# Designing a minibinder for a strand edge on a RapZ C-terminal domain

The edge of a β-sheet offers backbone groups that need hydrogen-bond partners, while the hydrophobic face of a neighbouring helix needs side chains of matching shape. A binder covering both has to satisfy them at once, and also accommodate the charged residues around the rim. That was the problem posed by this site on a bacterial RapZ C-terminal domain-containing protein. All structures and binding effects described here were predicted by computer, not measured at the bench.

Target sequence: MTELVIDLFSFGYQKSGIPEDETDNNGGFVFDCRFLPNPGREPEYADLTGKDAEVISYLEKYSQVKEFLEAAKKIVDLAIENYLERGFAHLMISFGCTGGQHRSVYCAEHMRRYLAEKPITVKLHHTELERGQP

Starting minibinder, 73 residues long: EEVVEKVLVAGEEEELAEELREFMAEVWREDDEEERKGESVYLRFVLFLTMKNGKFILKIKVRRRRRRRRRRR

Predicted complex (target, then binder):
Amino acid sequence: MTELVIDLFSFGYQKSGIPEDETDNNGGFVFDCRFLPNPGREPEYADLTGKDAEVISYLEKYSQVKEFLEAAKKIVDLAIENYLERGFAHLMISFGCTGGQHRSVYCAEHMRRYLAEKPITVKLHHTELERGQP
Amino acid sequence: EEVVEKVLVAGEEEELAEELREFMAEVWREDDEEERKGESVYLRFVLFLTMKNGKFILKIKVRRRRRRRRRRR
């Protein structure tokens, strides 16, 4: 049985853009978080990320955020089921928002927690947060 | 490389997932037929999900990584 590895990304459309698929497949799933409420416009969140409790609490107040993630989970479940049946070893999933700091990071962390309950390997990459670290 | 685009619009998550399931099944069935003819292609799905006016909009690109056709020598 082929083990499936998921590379899970967050990114900024105005920064790195959609991550490239290192497997030469040029495939994957891209979820656009830009329509979600944007905490980055508020001074109290400007230096925080989607991993910080304050940003998480801000986003989780909105049913639209929950609805978006529920749809994303169903889509990802279908992809996992399909890829496992066909014996594929790799699936790329990306969440993007404008700056890649709040909304996309939150969504990717949420997805990682959801996927942790599955018999698959998930590697999480916060593209823009990693770029800011020397 | 061939790219096929599809757009799904649905009001509920389950409806969106079912339509995607049906589309993926059709694509894989076509891929199995091509493989049986010796024209193996490598398929990947590129999905773009957003919401507008209370509806999910899912744009799907199916990328066919076409194996280069060469005259057998």
């Amino acid at each position: 049985m082929t083990e499936l590895v998921i590379d899970l990304f967050s990114f900024g459309y105005q920064k790195s853009g959609i991550p490239e698929d290192e497997t030469d497949n040029n495939g994957g799933f891209v979820f656009d978080c830009r329509f979600l409420p944007n905490p980055g416009r508020e001074p109290e969140y400007a230096d925080l990320t989607g991993k910080d409790a304050e940003v998480i609490s801000y986003l989780e107040k909105y049913s639209q955020v929950k609805e978006f993630l529920e749809a994303a989970k169903k889509i990802v479940d279908l992809a996992i089921e399909n890829y496992l049946e066909r014996g594929f070893a790799h699936l790329m999933i990306s969440f993007g928002c404008t700056g890649g700091q709040h909304r996309s990071v939150y969504c990717a962390e949420h997805m990682r927690r959801y996927l942790a309950e599955k018999p698959i390997t998930v590697k999480l990459h916060h593209t823009e947060l990693e770029r800011g670290q020397p | 490389e061939e790219v096929v685009e599809k757009v799904l619009v649905a009001g509920e998550e389950e409806e969106l997932a079912e339509e995607l399931r049906e589309f993926m099944a059709e694509v894989w069935r076509e891929d199995d037929e091509e493989e049986r003819k010796g024209e193996s292609v490598y398929l990947r799905f590129v999905l773009f999900l957003t919401m507008k006016n209370g509806k999910f909009i899912l744009k799907i690109k199916v990328r066919r990584r076409r194996r280069r056709r060469r005259r057998r020598r």

In the starting model, the binder's second strand paired with the target's backbone at Gly28, Val30 and Asp32. Its helix lay along the target's Lys74, Ile75 and Leu78, reaching as far as Arg86. Each round mutated the best design so far, called the reference, and was judged against it.

## Round 1: E14W

Glu14, on the binder's helix, lay against the target's Lys74 and formed a salt bridge with it. Replacing it with tryptophan was predicted to be neutral, so the reference stayed. Trp14 only grazed Lys74, and binder Tyr42 lost its contact with target Asn25. The salt bridge seemed dispensable, as ion pairs exposed to water often are.

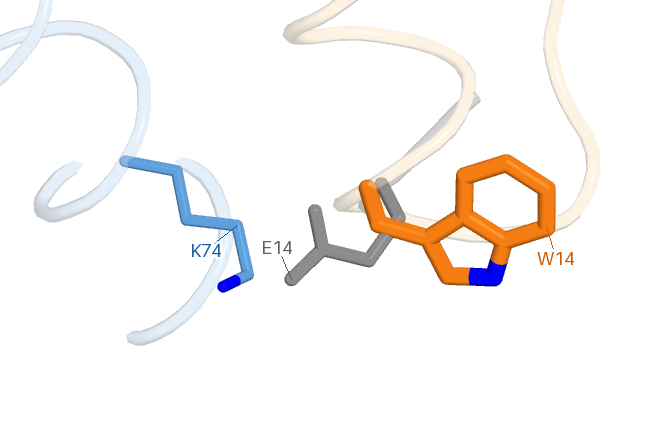
E14W near target Lys74, with the old side chain in gray, the new one in orange and target residues in blue. In every panel, a dashed line is a polar contact in that particular model; some don't hold up in repeat predictions, and the text doesn't count them.

## Round 2: L58F

Leu58, on the binder's third strand, rested against the target's Ile75. Phenylalanine here was predicted to be strongly deleterious and was discarded. The variant could not be placed reliably on the target. One possibility is that the rigid ring was too bulky for a space that suited leucine.

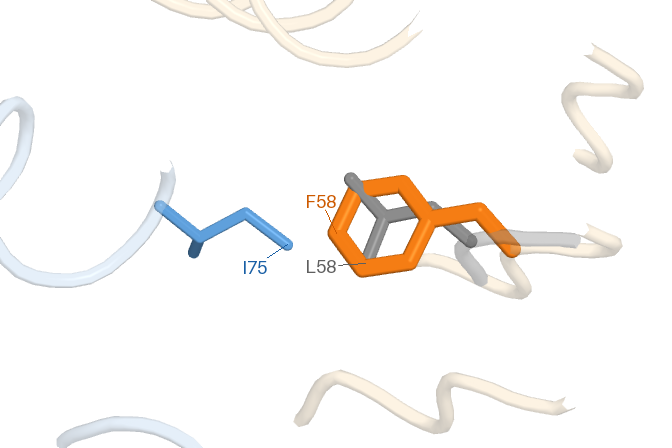
L58F beside target Ile75.

## Round 3: E13R

This mutation reversed the charge of binder Glu13, which touched the target's Glu70, Ala71 and Lys74. The prediction was neutral, leaving the reference unchanged. Arg13 met the same residues, and with both an acid and a base nearby, this patch may have had little preference for either charge.

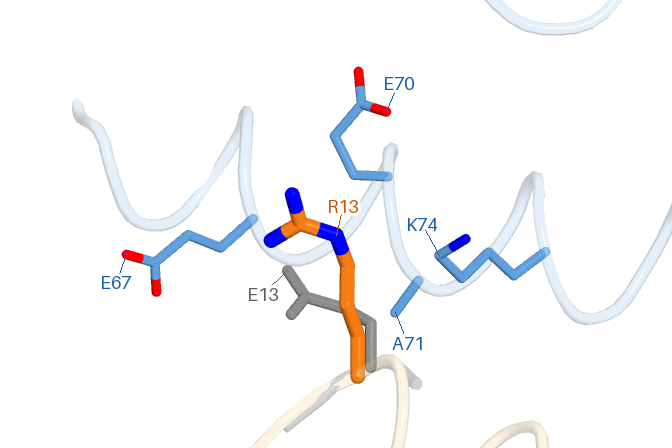
E13R with target Glu67, Glu70, Ala71 and Lys74.

## Round 4: E13G and A17G

Glycine replaced both Glu13, with its contacts to target Glu70, Ala71 and Lys74, and binder Ala17, which also touched Lys74. The pair was predicted to be deleterious and was dropped. No dependable bound structure emerged. Glycine's flexibility may have weakened the helix, although the effect could not be assigned to either position.

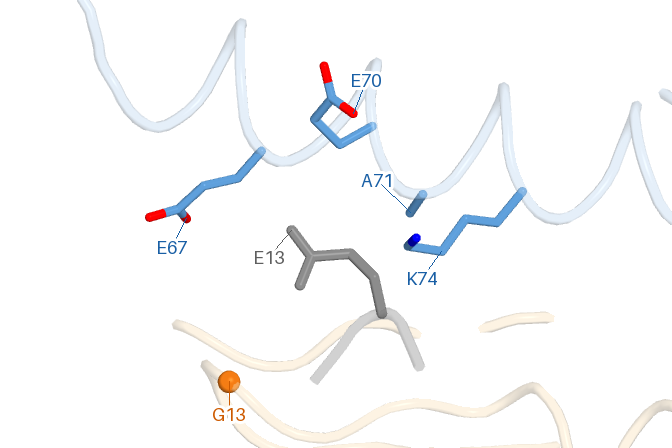
E13G near target Glu70, Ala71 and Lys74, with the variant superimposed on the earlier design's pose.

## Round 5: D31P and L58K

Binder Asp31, which just brushed target Arg86, became proline, while Leu58, next to target Ile75, became lysine. Together they were predicted to be strongly deleterious, and neither was kept. The binding geometry was uncertain, and either change could have been responsible: proline disrupts helical hydrogen bonding, and lysine is costly to place among hydrophobic groups.

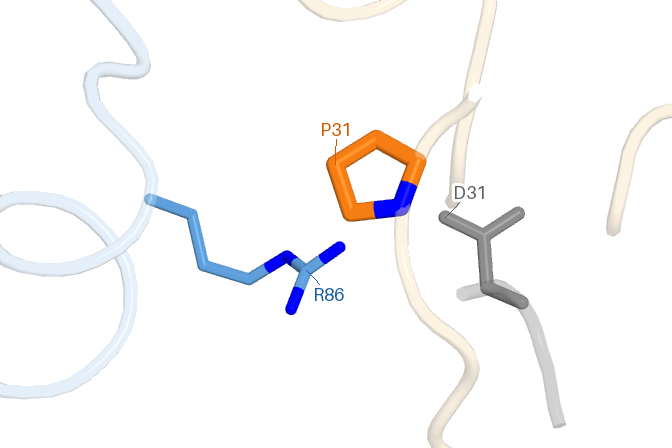
D31P and target Arg86, with the variant overlaid on the earlier design's pose.

## Round 6: Y42K and F48Y

On the binder's pairing strand, Tyr42 touched target Asn25 and Phe48 touched target Asp32. Changing them to lysine and tyrosine, respectively, had a neutral predicted effect, and the reference stood. Lys42 met the target's Asp24 and hydrogen-bonded to its Thr23 backbone, while Tyr48 stayed against Asp32. Binder Leu49 lost contact with target Ala71, so small gains and losses may have cancelled.

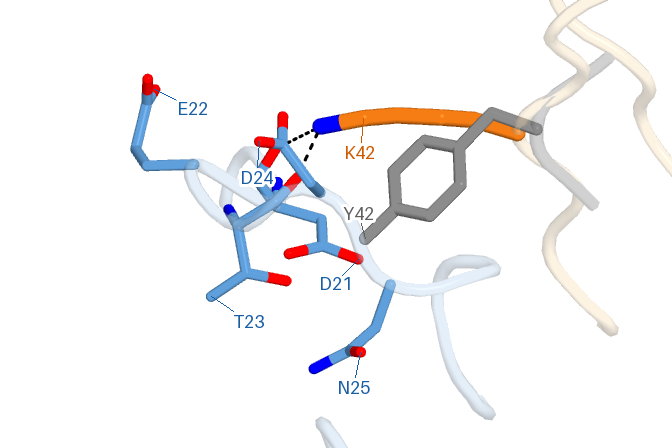
Y42K by target Thr23, Asp24 and Asn25, with the old binder superimposed on the new pose.

## Round 7: L47I

Binder Leu47 made backbone hydrogen bonds with the target's Gly28 and Val30 and leaned on Phe29. Its isomer isoleucine was predicted to be neutral and was not adopted. Ile47 retained the Phe29 contact and the Val30 bond but lost the bond to Gly28, suggesting that the pairing could absorb a small adjustment.

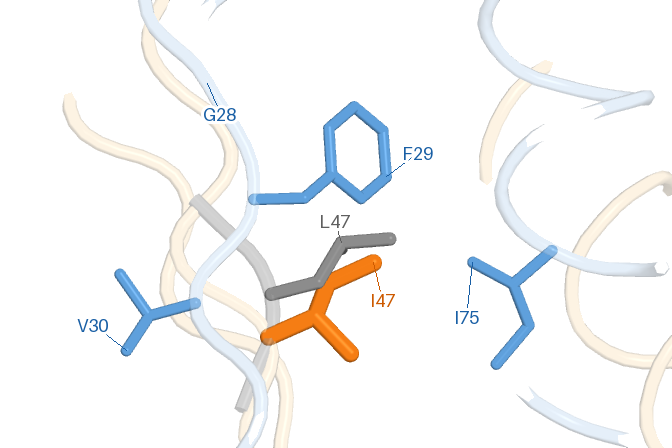
L47I among target Gly28, Phe29, Val30 and Ile75.

## Round 8: L20Y and L47S

Leu20, on the binder's helix against target Ile75 and Leu78, became tyrosine. Leu47, paired with the target's strand beside Phe29, became serine. The combination was predicted to be strongly beneficial and became the new reference.

Tyr20 kept the leucine's contacts and also reached Phe29, while Ser47 preserved the backbone pairing and its own Phe29 contact. Binder Leu16 now met target Ile75, and binder Arg44 gained a salt bridge to Asp21 and a contact with Asn26. In exchange, binder Arg21 lost its salt bridge to Glu81, and target Asn82 lost its packing with Met24 and hydrogen bond with Trp28.

Plausibly, the smaller residue on the strand made room for an aromatic ring from the helix. Neither mutation was tested alone, so the credit belonged to the pair.

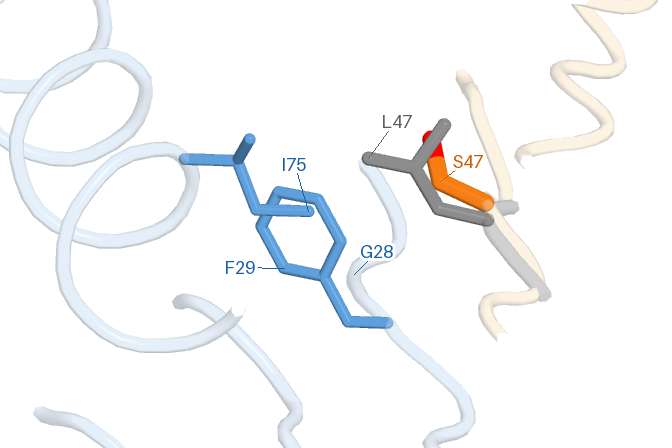
L47S with target Gly28, Phe29 and Ile75.

## Round 9: S47L and M51S

Binder Ser47, bonded to target Gly28 and Val30, reverted to leucine, and Met51, which lay against target Phe35 and Phe68, became serine. This was predicted to be strongly deleterious, so the round 8 design remained the reference.

Leu47 touched Phe29 but lacked the backbone bonds, and Ser51 only skimmed target Phe35 and Gln64. Despite some new packing along the strand, binder residues 42 to 44 lost polar links to the target's loop. Crowding between Leu47 and Tyr20, loss of methionine's hydrophobic contacts, or both could explain the result.

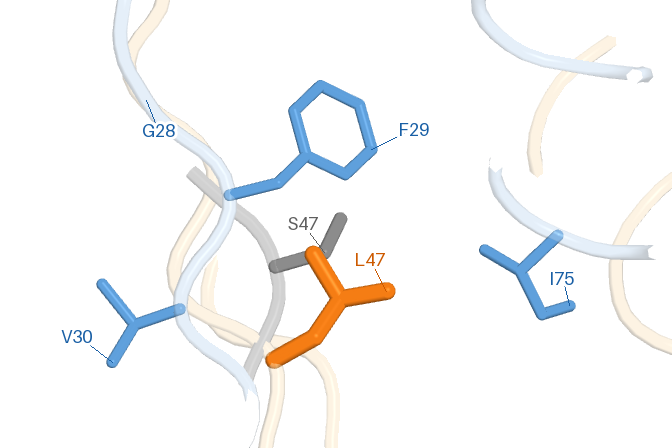
S47L alongside target Gly28, Phe29, Val30 and Ile75.

## Round 10: L43N and R44N

Asparagine replaced binder Leu43, whose backbone bonded to target Asn26, and Arg44, which touched Asn26 and formed a salt bridge with target Asp21. The predicted effect was neutral, and the reference held. Asn43 had no persistent contact, and Asn44 retained only Asn26. Contacts also shifted elsewhere, with binder Trp28 trading target Arg86 and Phe88 for Ala79. The Asp21 salt bridge appeared nonessential in this setting.

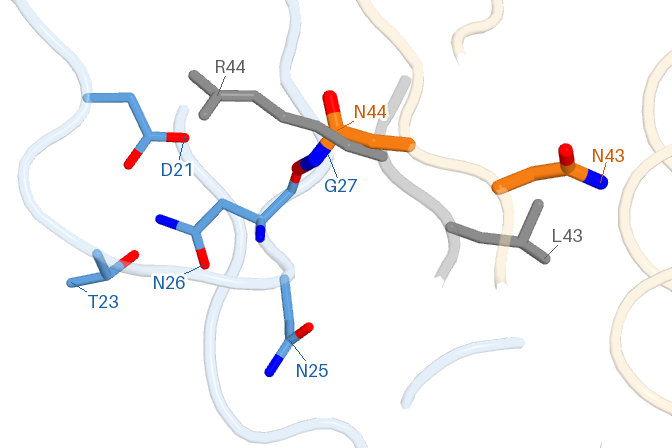
R44N and L43N near target Asp21, Asn25 and Asn26.

## Round 11: R44V

Binder Arg44, the partner of target Asp21 and Asn26, was next changed to valine alone. The mutation was predicted to be deleterious and was set aside. Val44 made only glancing contact with target residues 25 to 27, and binder Tyr42 lost its hydrogen bond to the Asn25 backbone. Since asparagine had been tolerated without the salt bridge, the likelier problem was a branched, nonpolar side chain facing a polar loop.

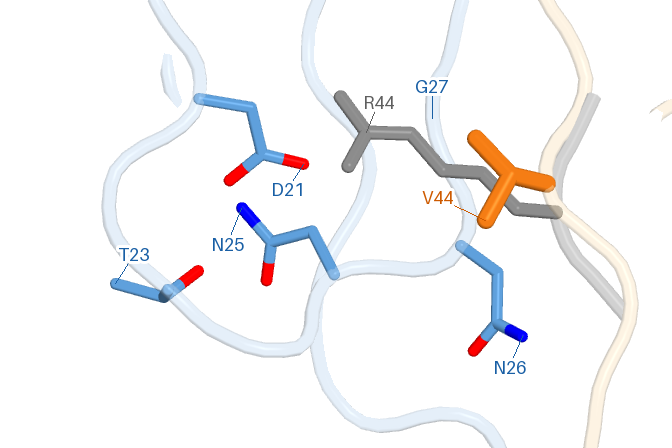
R44V with target Asp21, Asn25, Asn26 and Gly27.

## Round 12: M24N

Met24, on the binder's helix, had only marginal contact with target Asn82. Asparagine in its place was predicted to be deleterious, so methionine stayed. Asn24 touched Asn82 just as lightly, leaving the result unexplained by contacts. Asparagine's low helix propensity or poorer packing within the binder may have mattered.

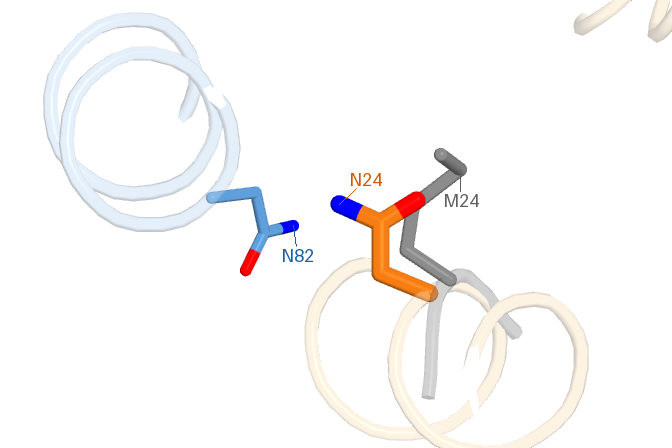
M24N next to target Asn82.

## Round 13: L16E

Binder Leu16 had rested on target Ile75 since round 8. Substituting glutamate was predicted to be strongly deleterious, and the variant was rejected. It gave no trustworthy bound arrangement. A likely reason was the cost of stripping water from a carboxylate to place it against a hydrophobic side chain.

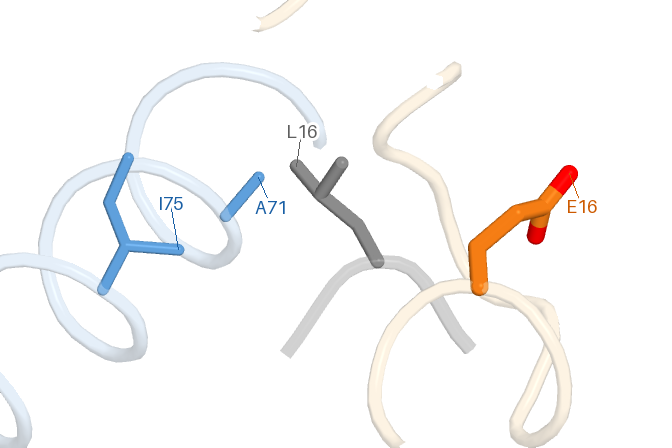
L16E near target Ala71 and Ile75, with the variant placed on the earlier design's pose.

## Round 14: E13N and R44K

Binder Glu13, against target Glu70, Ala71 and Lys74, became asparagine, and Arg44, paired with target Asp21, became lysine. The prediction came out neutral, and neither was carried forward. Asn13 still touched Ala71 and Lys74, while Lys44 kept the salt bridge and contacted target Asn26 and Gly27. Lysine was apparently an adequate stand-in for arginine.

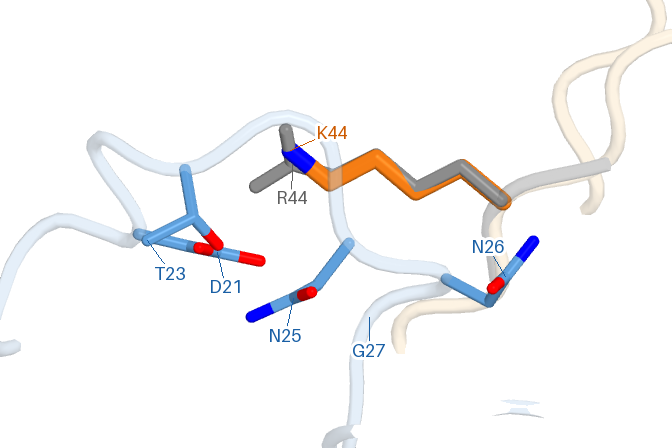
R44K beside target Asp21, Asn26 and Gly27.

## Round 15: W28E and M51L

Binder Trp28, nestled against target Asn82, Arg86 and Phe88, became glutamate. Met51, against target Phe35 and Phe68, became leucine. Predicted to be strongly deleterious, the pair was discarded. The complex could not be modelled with confidence. Exchanging an aromatic ring for a charge was the more drastic change chemically, but a poor fit of branched leucine could not be excluded.

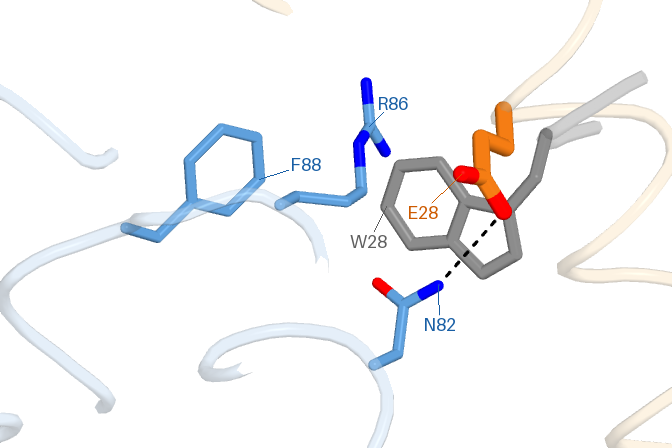
W28E with target Asn82, Arg86 and Phe88.

## Round 16: Y42K

In the reference, binder Tyr42 hydrogen-bonded to the target's backbone at Asp24 and Asn25. Lysine, now tried by itself, was predicted to be neutral, and tyrosine remained. Lys42 formed a salt bridge with Asp24 instead, probably exchanging one kind of polar interaction for another of similar value.

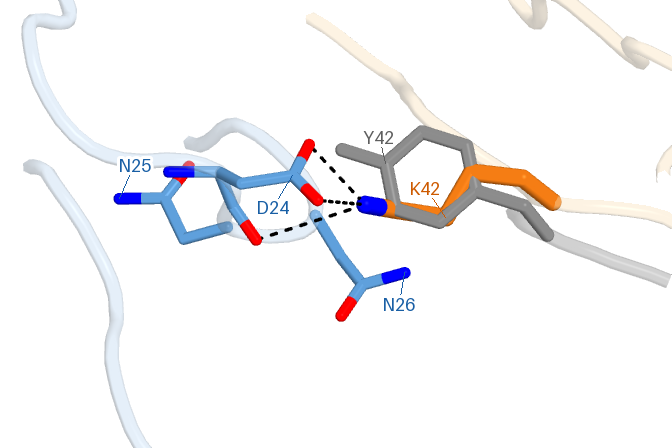
Y42K near target Asp24, Asn25 and Asn26.

## Round 17: W28F

Phenylalanine replaced binder Trp28 against the target's Asn82, Arg86 and Phe88. This was predicted to be beneficial, and the variant became the reference. Phe28 touched the same residues, so new partners did not account for the gain. The smaller ring may have fitted more comfortably, and tryptophan's hydrogen bond to Asn82 had already disappeared in round 8.

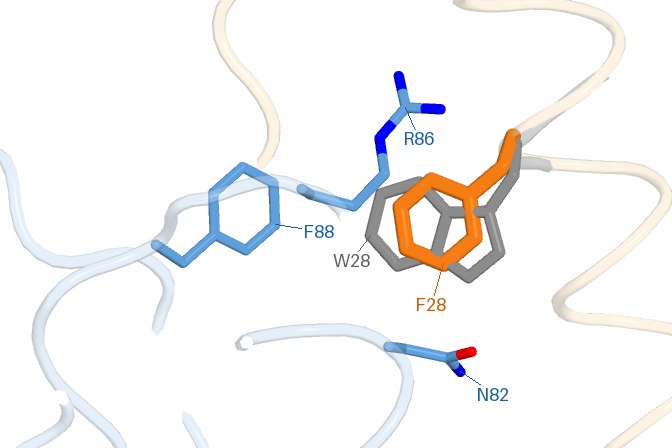
W28F among target Asn82, Arg86 and Phe88.

## Round 18: D31A

In the new reference, binder Asp31 formed a salt bridge with target Arg86. Trimming it to alanine was predicted to be beneficial, and the mutation was kept. Ala31 hardly reached Arg86, and binder Tyr42 shifted its packing from target Asp24 to Asn25. These contacts offered no clear explanation. Alanine favors helices more than aspartate does, and neighbouring binder Asp32 still paired with Arg86, so a steadier helix may have outweighed the lost bridge.

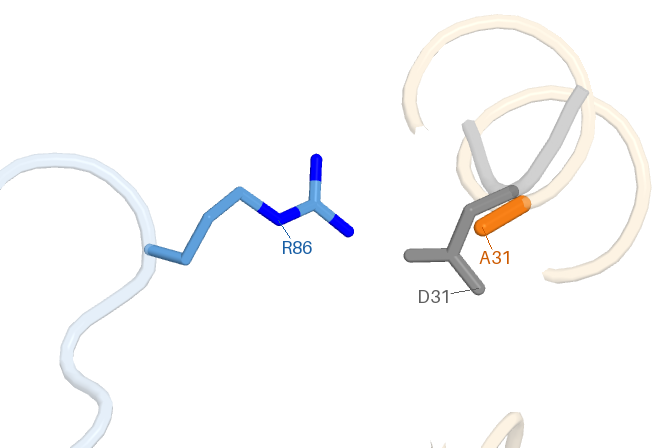
D31A beside target Arg86.

## The final design: L20Y, W28F, D31A and L47S

The round 18 design was the best overall. Its interface was modelled with confidence, and its four mutations together were predicted to be strongly beneficial relative to the start.

Final sequence: EEVVEKVLVAGEEEELAEEYREFMAEVFREADEEERKGESVYLRFVSFLTMKNGKFILKIKVRRRRRRRRRRR

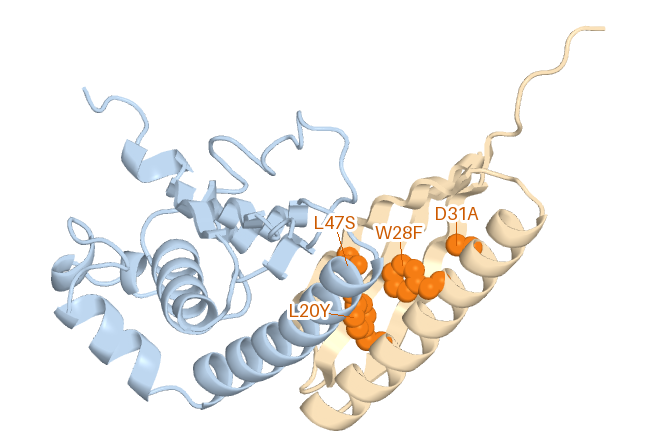
The whole final complex, with the target in pale blue, the binder in pale orange and side chains that differ from the start as orange spheres.

## What this target wants from a binder

The predictions favored a strand that paired with the target's edge, using the backbone of binder positions 45, 47 and 49 to meet Asn26, Gly28, Val30 and Asp32. Hydrophobic packing flanked this pairing. Binder Leu49 and Met51 covered target Phe31, Phe35 and Phe68, while binder Leu16 and Tyr20 covered target Phe29, Ile75 and Leu78. The largest predicted gain came from combining tyrosine at 20 with a small serine at 47.

Farther along the binder's helix, the models preferred phenylalanine to tryptophan at 28 and alanine to aspartate at 31, with Asp32 supplying the salt bridge to target Arg86. The rim was more permissive. Binder positions 13, 14 and 42 accepted quite different side chains, and position 44 tolerated polar arginine, lysine or asparagine.

The predictions argued against glutamate at binder position 16, asparagine at 24, valine at 44 and phenylalanine at 58. They also disfavored paired glycines in the helix. Proline at 31, lysine at 58, glutamate at 28, replacements for Met51 and leucine at 47 alongside Tyr20 all deserved caution, although each appeared only in a double mutant and could not be blamed alone.